# Designing a minibinder against GreA

The target is transcription elongation factor GreA from Bacillales.

Target sequence: MANKEDEIILTPEGYAQLDEELKELKTVKRKELAERLKVAISYGDLKENSEYHSAKDDQAFMETRIKQLENMMKYARVVSADSLDVTSVSVGSLVVLNDIEFSEKVEYRIVSPAEADVDQNKISYESPLGKELLGKKSGSVIKVDAPAGVIEYELLEIRLA

Starting binder sequence: MTEEERERRARVAIIADYVLARLGPEEIDLPAARAELEEALAQPDEAEFRRRAAPLLERLYAVEKDPILLRELEGALREVRQ

Backbone model:
Amino acid sequence: MANKEDEIILTPEGYAQLDEELKELKTVKRKELAERLKVAISYGDLKENSEYHSAKDDQAFMETRIKQLENMMKYARVVSADSLDVTSVSVGSLVVLNDIEFSEKVEYRIVSPAEADVDQNKISYESPLGKELLGKKSGSVIKVDAPAGVIEYELLEIRLA
Amino acid sequence: MTEEERERRARVAIIADYVLARLGPEEIDLPAARAELEEALAQPDEAEFRRRAAPLLERLYAVEKDPILLRELEGALREVRQ
Repeated sequence: MANKEDEIILTPEGYAQLDEELKELKTVKRKELAERLKVAISYGDLKENSEYHSAKDDQAFMETRIKQLENMMKYARVVSADSLDVTSVSVGSLVVLNDIEFSEKVEYRIVSPAEADVDQNKISYESPLGKELLGKKSGSVIKVDAPAGVIEYELLEIRLA
Repeated sequence: MTEEERERRARVAIIADYVLARLGPEEIDLPAARAELEEALAQPDEAEFRRRAAPLLERLYAVEKDPILLRELEGALREVRQ
């Protein structure tokens, strides 16, 4: 059962990436780890078996990741650019910012961590700048901590990419 | 050295040190980059400081992936190219 309060908003590309990762983990990686464990166990002496312990650690990490992905996909809502609400910043939004100190415009698309790519101006909603932008409206001043001080942006526009 | 020059050097050093602390050897030759920063900061002449700092900052900019750090490096580059 999905409801609006539990939704995780993804781009179509982000959903596809997470779905592919989940499939890979459940079909290929899970089988590979099960075989690694089977082989390690067959050699005995589990207390001193570094491959056994390494495989167990990898298995725990993988099963945790699978649960995270299943939860995200269970509550995922995939948005297209045409359906985005331009009154406030959300996942999938294209934002136009004025860097106040430099008096320059920069543009970013707000995406999931899995989709982040600075070379394509895609920033994660979990990044320092992305977190500050979520929920903001045009005209807001966005402040981000940086090594040499606070960077201030003015949110000029929210667009449907 | 003027107060403006001292502040410029401090900002450049803070940014470069922070970026270098986060990069790995596969992205840049860390000992050489740190030595370049030290040599630039040691210059008594401001024009020579700028001349030595700019290439280092450009190389950091080329490999950095964090948009906030890229923005900080751009600011540092503007400081040394004035």

All structures and binding changes described here come from computation, and none has been checked by experiment.

## The binder's helix 4

Q: What is your best estimate: does the binder substitution R78N strengthen, weaken or preserve binding?

A: It weakens predicted binding sharply. In the starting design, our first reference, R78 on helix 4 rests against target F102 and forms a salt bridge with target E104. Asparagine is shorter and uncharged, so it probably cannot fill either role. The mutant has no reliable modelled placement and is set aside.

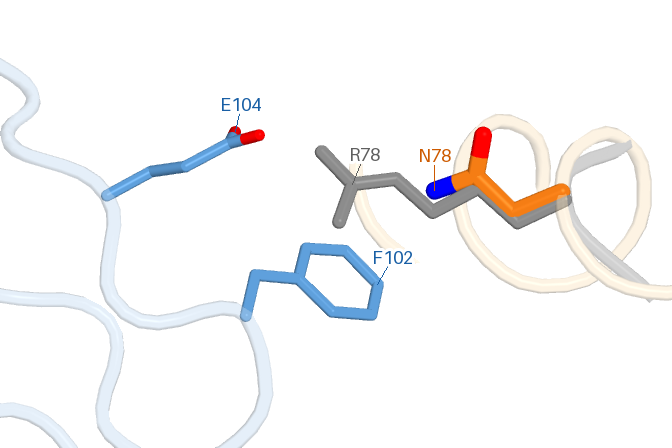
R78N overlaid on the reference pose, with the old side chain in gray, the new one in orange and target F102 and E104 in blue. Only one of the repeated predictions is pictured each time, with dashes for its possible hydrogen bonds; the discussion ignores those that don't recur across predictions.

Q: Suppose someone swaps in I68V, L70P and E72R. Is that an upgrade?

A: No, a large predicted downgrade, and the reference stands. Binder I68 normally meets target L129, V144 and I151, binder L70 touches target V118, and binder E72 hydrogen-bonds to the backbone of target A148. Proline may distort helix 4, but the mutant cannot be placed with confidence and no single substitution can be blamed.

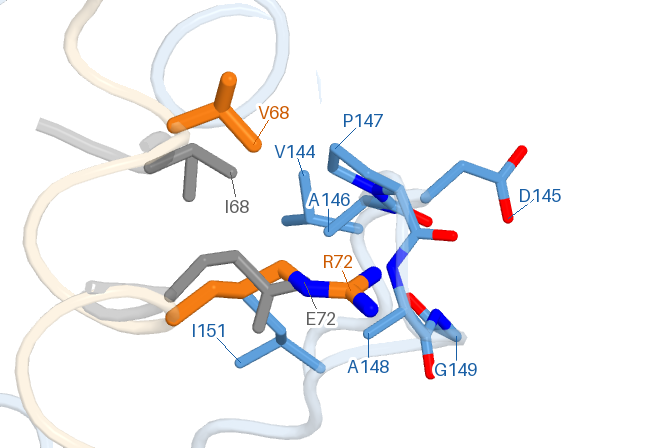
E72R and I68V on the reference pose, beside target V144 through G149 and I151.

## The target's A146 to G149 loop and its surroundings

Q: Assuming the E72Q mutant is built, does it beat the reference?

A: Most likely, yes, according to the prediction. Binder Q72 keeps the contacts with target A146 and I151, leans on A148 in place of P147, and hydrogen-bonds to the target backbone at G149 as well as A148. A neutral amide can both donate and accept hydrogen bonds, which may suit this loop better than a carboxylate. Binder I14 also replaces I15 against target A148. This mutant becomes the reference.

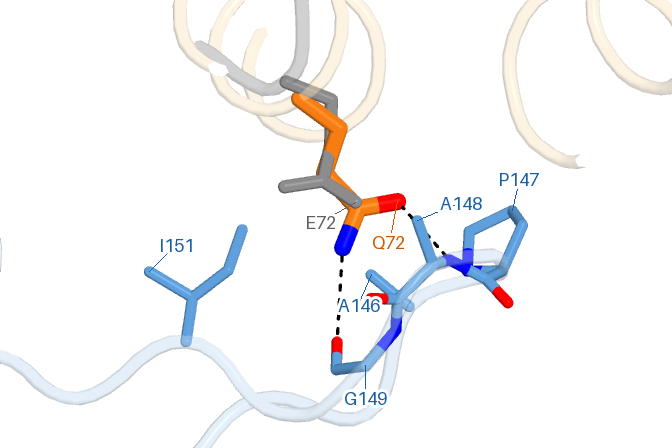
E72Q beside target A146, P147, A148, G149 and I151.

Q: Does L70R reduce affinity for the target?

A: No, predicted affinity seems steady. The arginine keeps leucine's contact with target V118 and adds a salt bridge to target D119. The extra pairing brings no clear benefit, so the reference keeps L70.

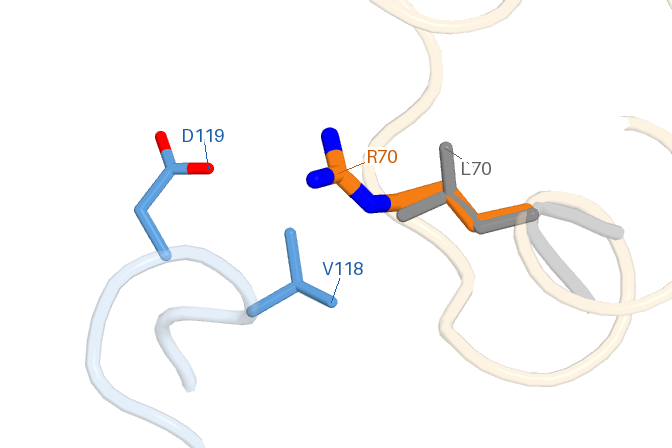
L70R beside target V118 and D119.

Q: What is your verdict on R11E, L69E and Q72M together: a help, a hindrance or neither?

A: A hindrance to predicted binding, so they are dropped. Binder E69 gives up leucine's contact with target P147. Binder M72 touches target A146 and P147 but loses the backbone hydrogen bonds, while position 11 in helix 1 only grazes target A148 either way. A looser hold on the loop is a plausible cause.

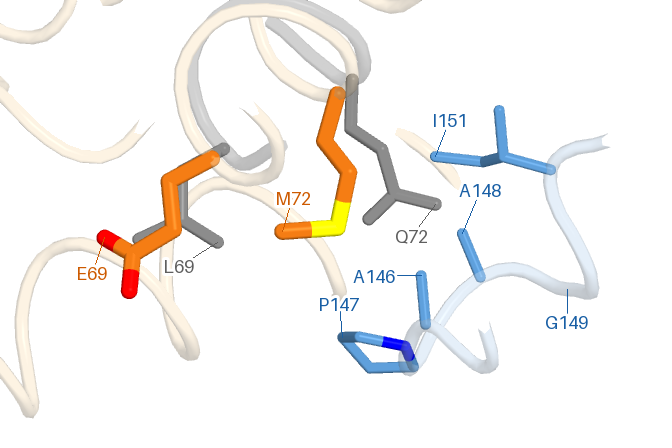
Q72M and L69E beside target A146 through G149 and I151.

Q: Would I68K, L69V and Q72G disrupt binding?

A: Yes, modelled binding is severely disrupted, and the reference stays. No dependable complex emerges. Lysine would bring a charge among nonpolar target L129, V144 and I151, valine shortens the side chain facing target P147, and glycine removes the hydrogen-bonding amide. Any of these could contribute.

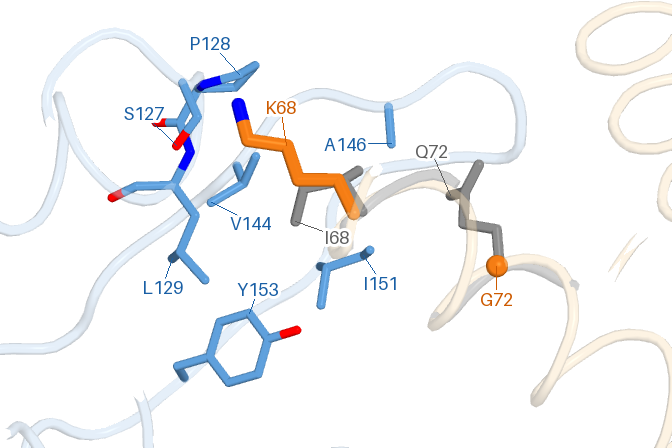
Q72G and I68K on the reference pose, near target residues including L129, V144, A146 and I151.

Q: By your estimate, do K65V, P67S and Q72V strengthen, weaken or preserve binding?

A: They weaken it greatly, by the computed estimate, and are not kept. In the reference, the binder's loop residue K65 only brushes target V118, while binder P67 sits against target V118 and I123. The mutant's placement is uncertain, but serine offers that patch less nonpolar surface, and valine cannot make the side-chain hydrogen bonds of binder Q72.

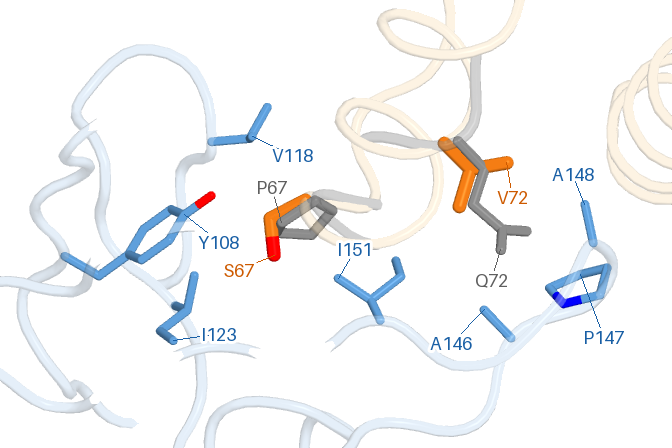
Q72V and P67S on the reference pose, near target Y108, V118, I123, A146 through A148 and I151.

Q: Suppose R11K, R71V and R78K go in together. Is that an upgrade?

A: No, a steep downgrade is predicted, with no trustworthy bound arrangement. Binder R71 normally lies against target F102 and I151 and forms salt bridges with target D99 and E101. Valine has neither the reach nor the charge for that job. The lysines at binder positions 11 and 78 preserve charge but may still share the blame. The reference is unchanged.

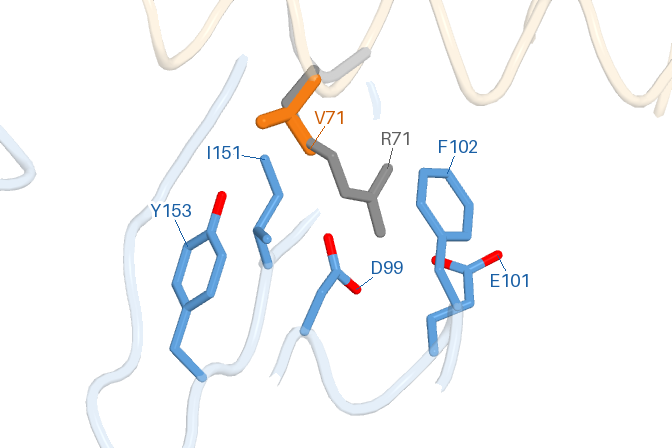
R71V on the reference pose, near target D99, E101, F102, I151 and Y153.

Q: If the L69F mutant is built, does it beat the reference?

A: Probably not; it falls short in the prediction, so L69 stays. Both side chains touch target P147. With phenylalanine, however, binder Q72 loses its hydrogen bond to target G149, and binder I15 replaces I14 against target A148. The larger ring may shift the fit along the loop, at a cost that could depend on the rest of the binder.

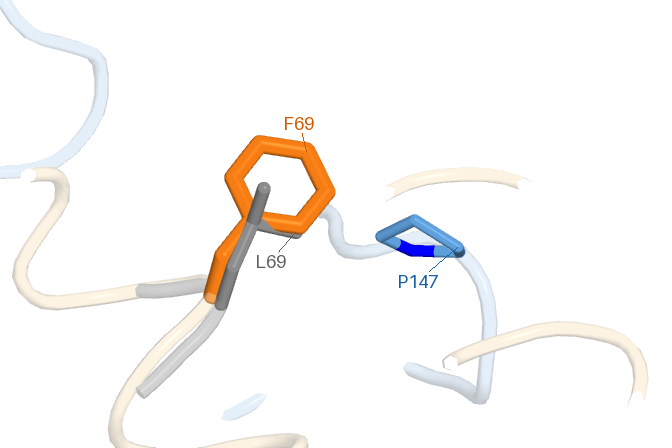
L69F beside target P147.

Q: Does Q72D reduce affinity?

A: Yes, predicted affinity drops steeply, and Q72 is retained. The mutant has no convincing bound position. Aspartate is charged and one carbon shorter than glutamine, so it may miss the backbone of target A148 and G149. Since the starting glutamate is tolerated, charge alone seems an incomplete explanation, and reach probably matters.

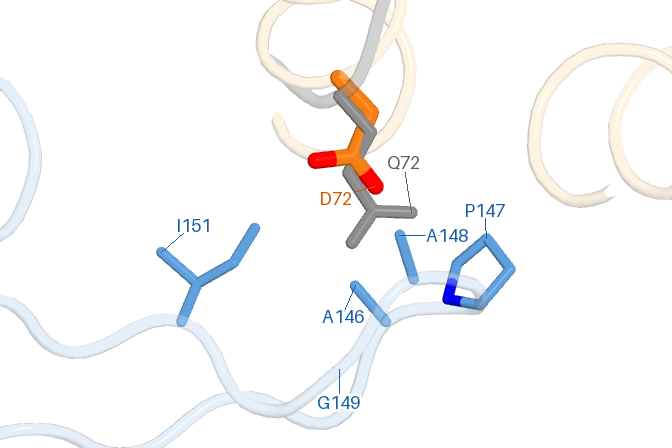
Q72D with target A146 through G149 and I151.

Q: Are Y18I, R71N and R78F together a help, a hindrance or neither?

A: A major hindrance, as computed, and none is kept. They remove the helix 1 ring that rests on target P147 and both arginines that pair with target D99, E101 and E104. Losing those charges is a likely factor, although the mutant's own contacts cannot be established.

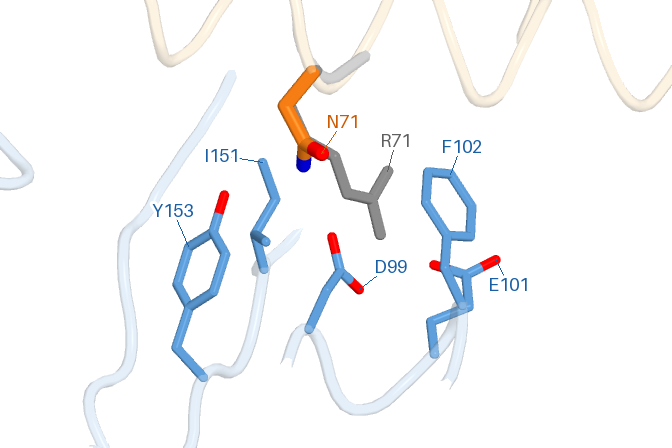
R71N on the reference pose, beside target D99, E101, F102, I151 and Y153.

## The target's V118 patch and the binder's helix 1

Q: Would I15V, K65R and P67V disrupt binding?

A: No, they enhance predicted binding. Binder V67 keeps proline's contacts with target V118 and I123 and also reaches target Y108 and L129. Binder R65 settles against target V118 and forms a salt bridge with D119, while binder V15 loses a faint contact with target A148. Fuller nonpolar packing and the charge pair could both help, but their shares are unknown. All three substitutions enter the reference.

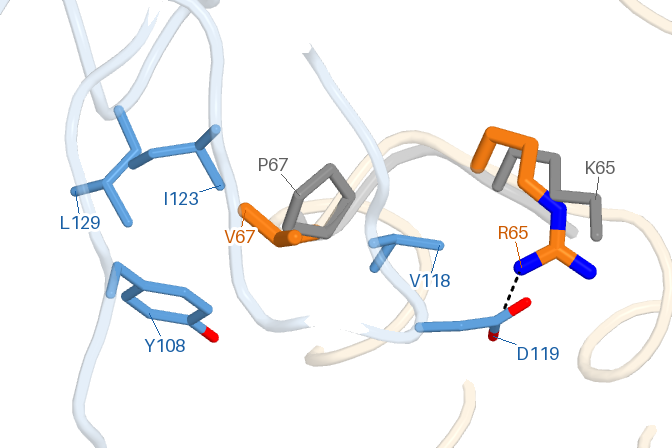
P67V and K65R beside target Y108, V118, D119, I123 and L129.

Q: What is your estimate for V67E: stronger, weaker or unchanged binding?

A: Much weaker, by this prediction, so V67 stays. Valine sits among target Y108, V118, I123 and L129. Burying a carboxylate in that largely nonpolar patch would be costly, which may be why no reliable complex is found.

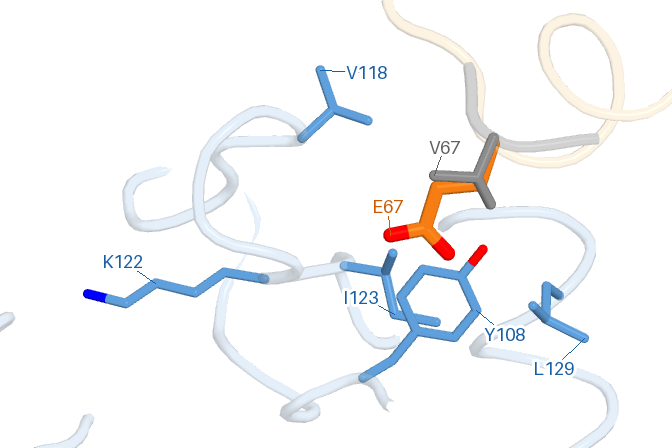
V67E on the reference pose, near target Y108, V118, K122, I123 and L129.

Q: Suppose someone introduces Y18R, G24S and Q72A. Does that upgrade binding?

A: No, it is a large computed downgrade that leaves the binder's placement unresolved. Alanine cannot reproduce glutamine's hydrogen bonds to target A148 and G149, and arginine replaces the ring against target P147. Binder G24 lies in a loop with no lasting target contact, though an indirect effect is possible. The reference stands.

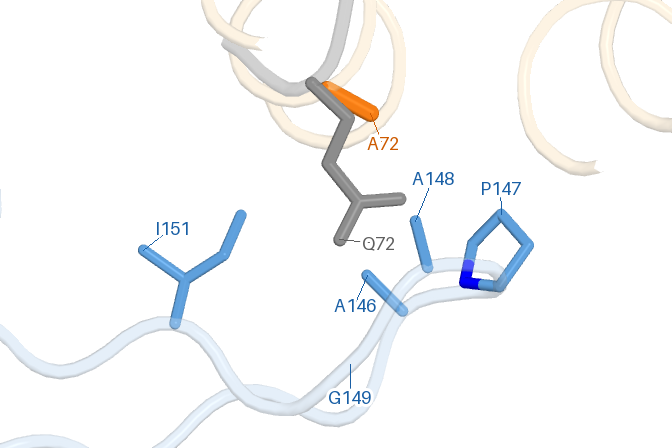
Q72A on the reference pose, beside target A146 through G149 and I151.

Q: Assuming the A21S mutant is made, does it outdo the reference?

A: Probably not; they are predicted to be about even. Neither side chain at this helix 1 position holds a contact with the target. The salt bridge from binder R65 to target D119 disappears without an evident penalty, suggesting that it is dispensable. The reference keeps A21.

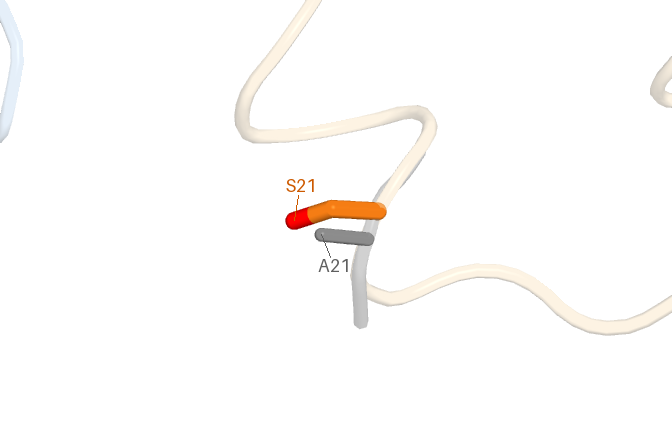
A21S, with no target residue near enough to draw.

## The binder's positions 64 to 70

Q: Does L69F reduce affinity in the reference that now carries V15, R65 and V67?

A: No, modelled affinity seems steady, and L69 stays. The ring again touches target P147, and again binder I14 loses target A148 and binder Q72 loses its bond to target G149. This time binder D66 gains a contact with target P128, which might offset those losses.

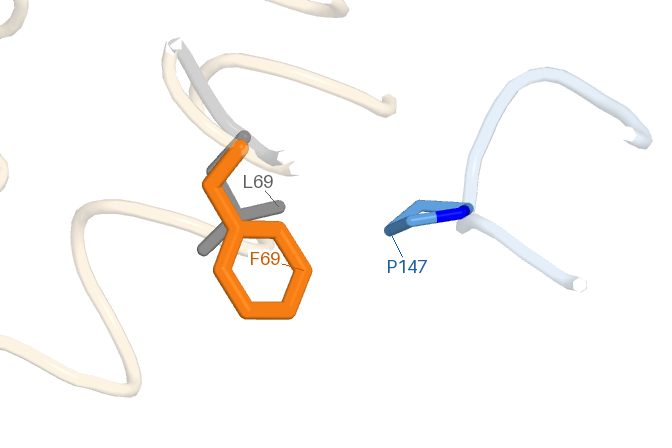
L69F next to target P147.

Q: What is your verdict on L70R in this same reference: a help, a hindrance or neither?

A: A help to predicted binding, and the mutant becomes the reference. Like leucine, arginine lies against target V118, here without a salt bridge to target D119. The contacts do not explain the gain. The earlier neutral result suggests that the effect depends on the surrounding binder sequence.

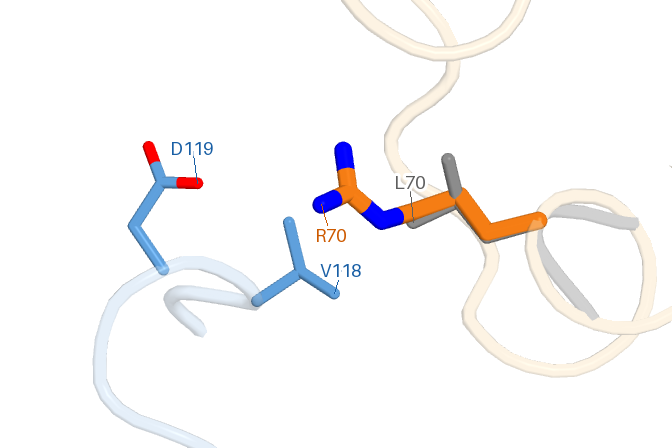
L70R next to target V118 and D119.

Q: Would E64L disrupt binding?

A: Yes, predicted binding suffers badly, so E64 is retained. This binder loop position only skims target V118 with either side chain. Farther along, binder V67 loses target L129 and binder I68 loses target Y153. The loop may influence how helix 4 is seated, though direct contacts do not account for so large an effect.

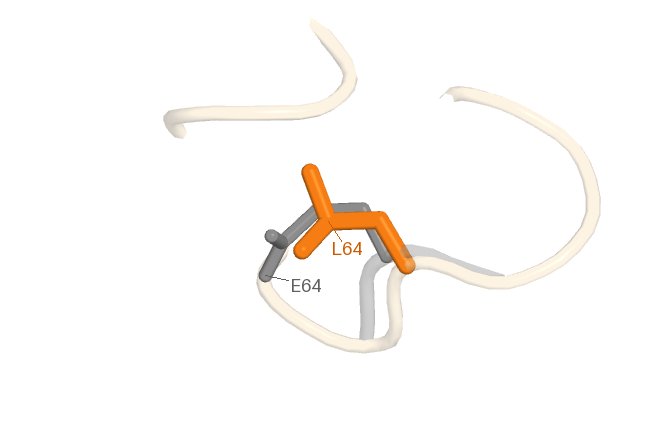
E64L, with no target residue close enough to show.

## The whole interface

The best design overall is the L70R mutant that also carries I15V, K65R, P67V and E72Q. It is predicted to bind far better than the starting design, and its interface is modelled with confidence.

Final binder sequence: MTEEERERRARVAIVADYVLARLGPEEIDLPAARAELEEALAQPDEAEFRRRAAPLLERLYAVERDVILRRQLEGALREVRQ

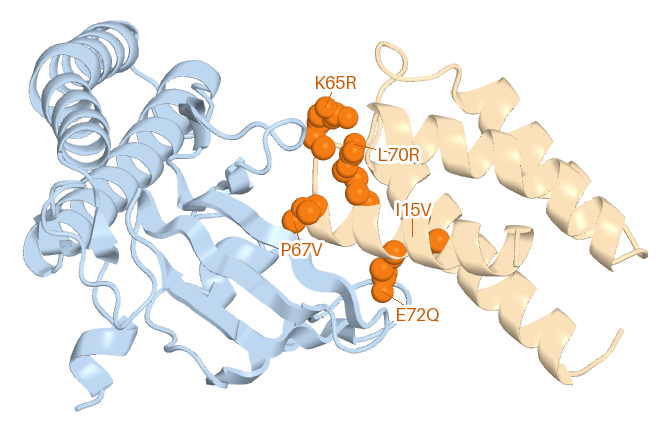
The final complex, with the target pale blue, the binder pale orange and the side chains changed by I15V, K65R, P67V, L70R and E72Q as orange spheres.

The predictions favor an interface carried by binder helix 4. Position 72 does best with glutamine, whose amide reaches the backbone of target A148 and G149. Nonpolar binder V67 and I68 cover the target patch formed by Y108, V118, I123, L129, V144, I151 and Y153. Long, positive side chains suit binder positions 71 and 78, where arginines touch target F102 and pair with D99, E101 and E104. The evidence for binder positions 68 and 71 comes only from contacts and combined substitutions.

Around this core, binder I14, Y18 and L69 rest on target P147, and binder R65 and R70 meet target V118, with the benefit of R70 depending on context. The predictions argue against glutamate at binder position 67, a short side chain at 72, asparagine at 78 and leucine at 64, and they show no advantage for phenylalanine at 69.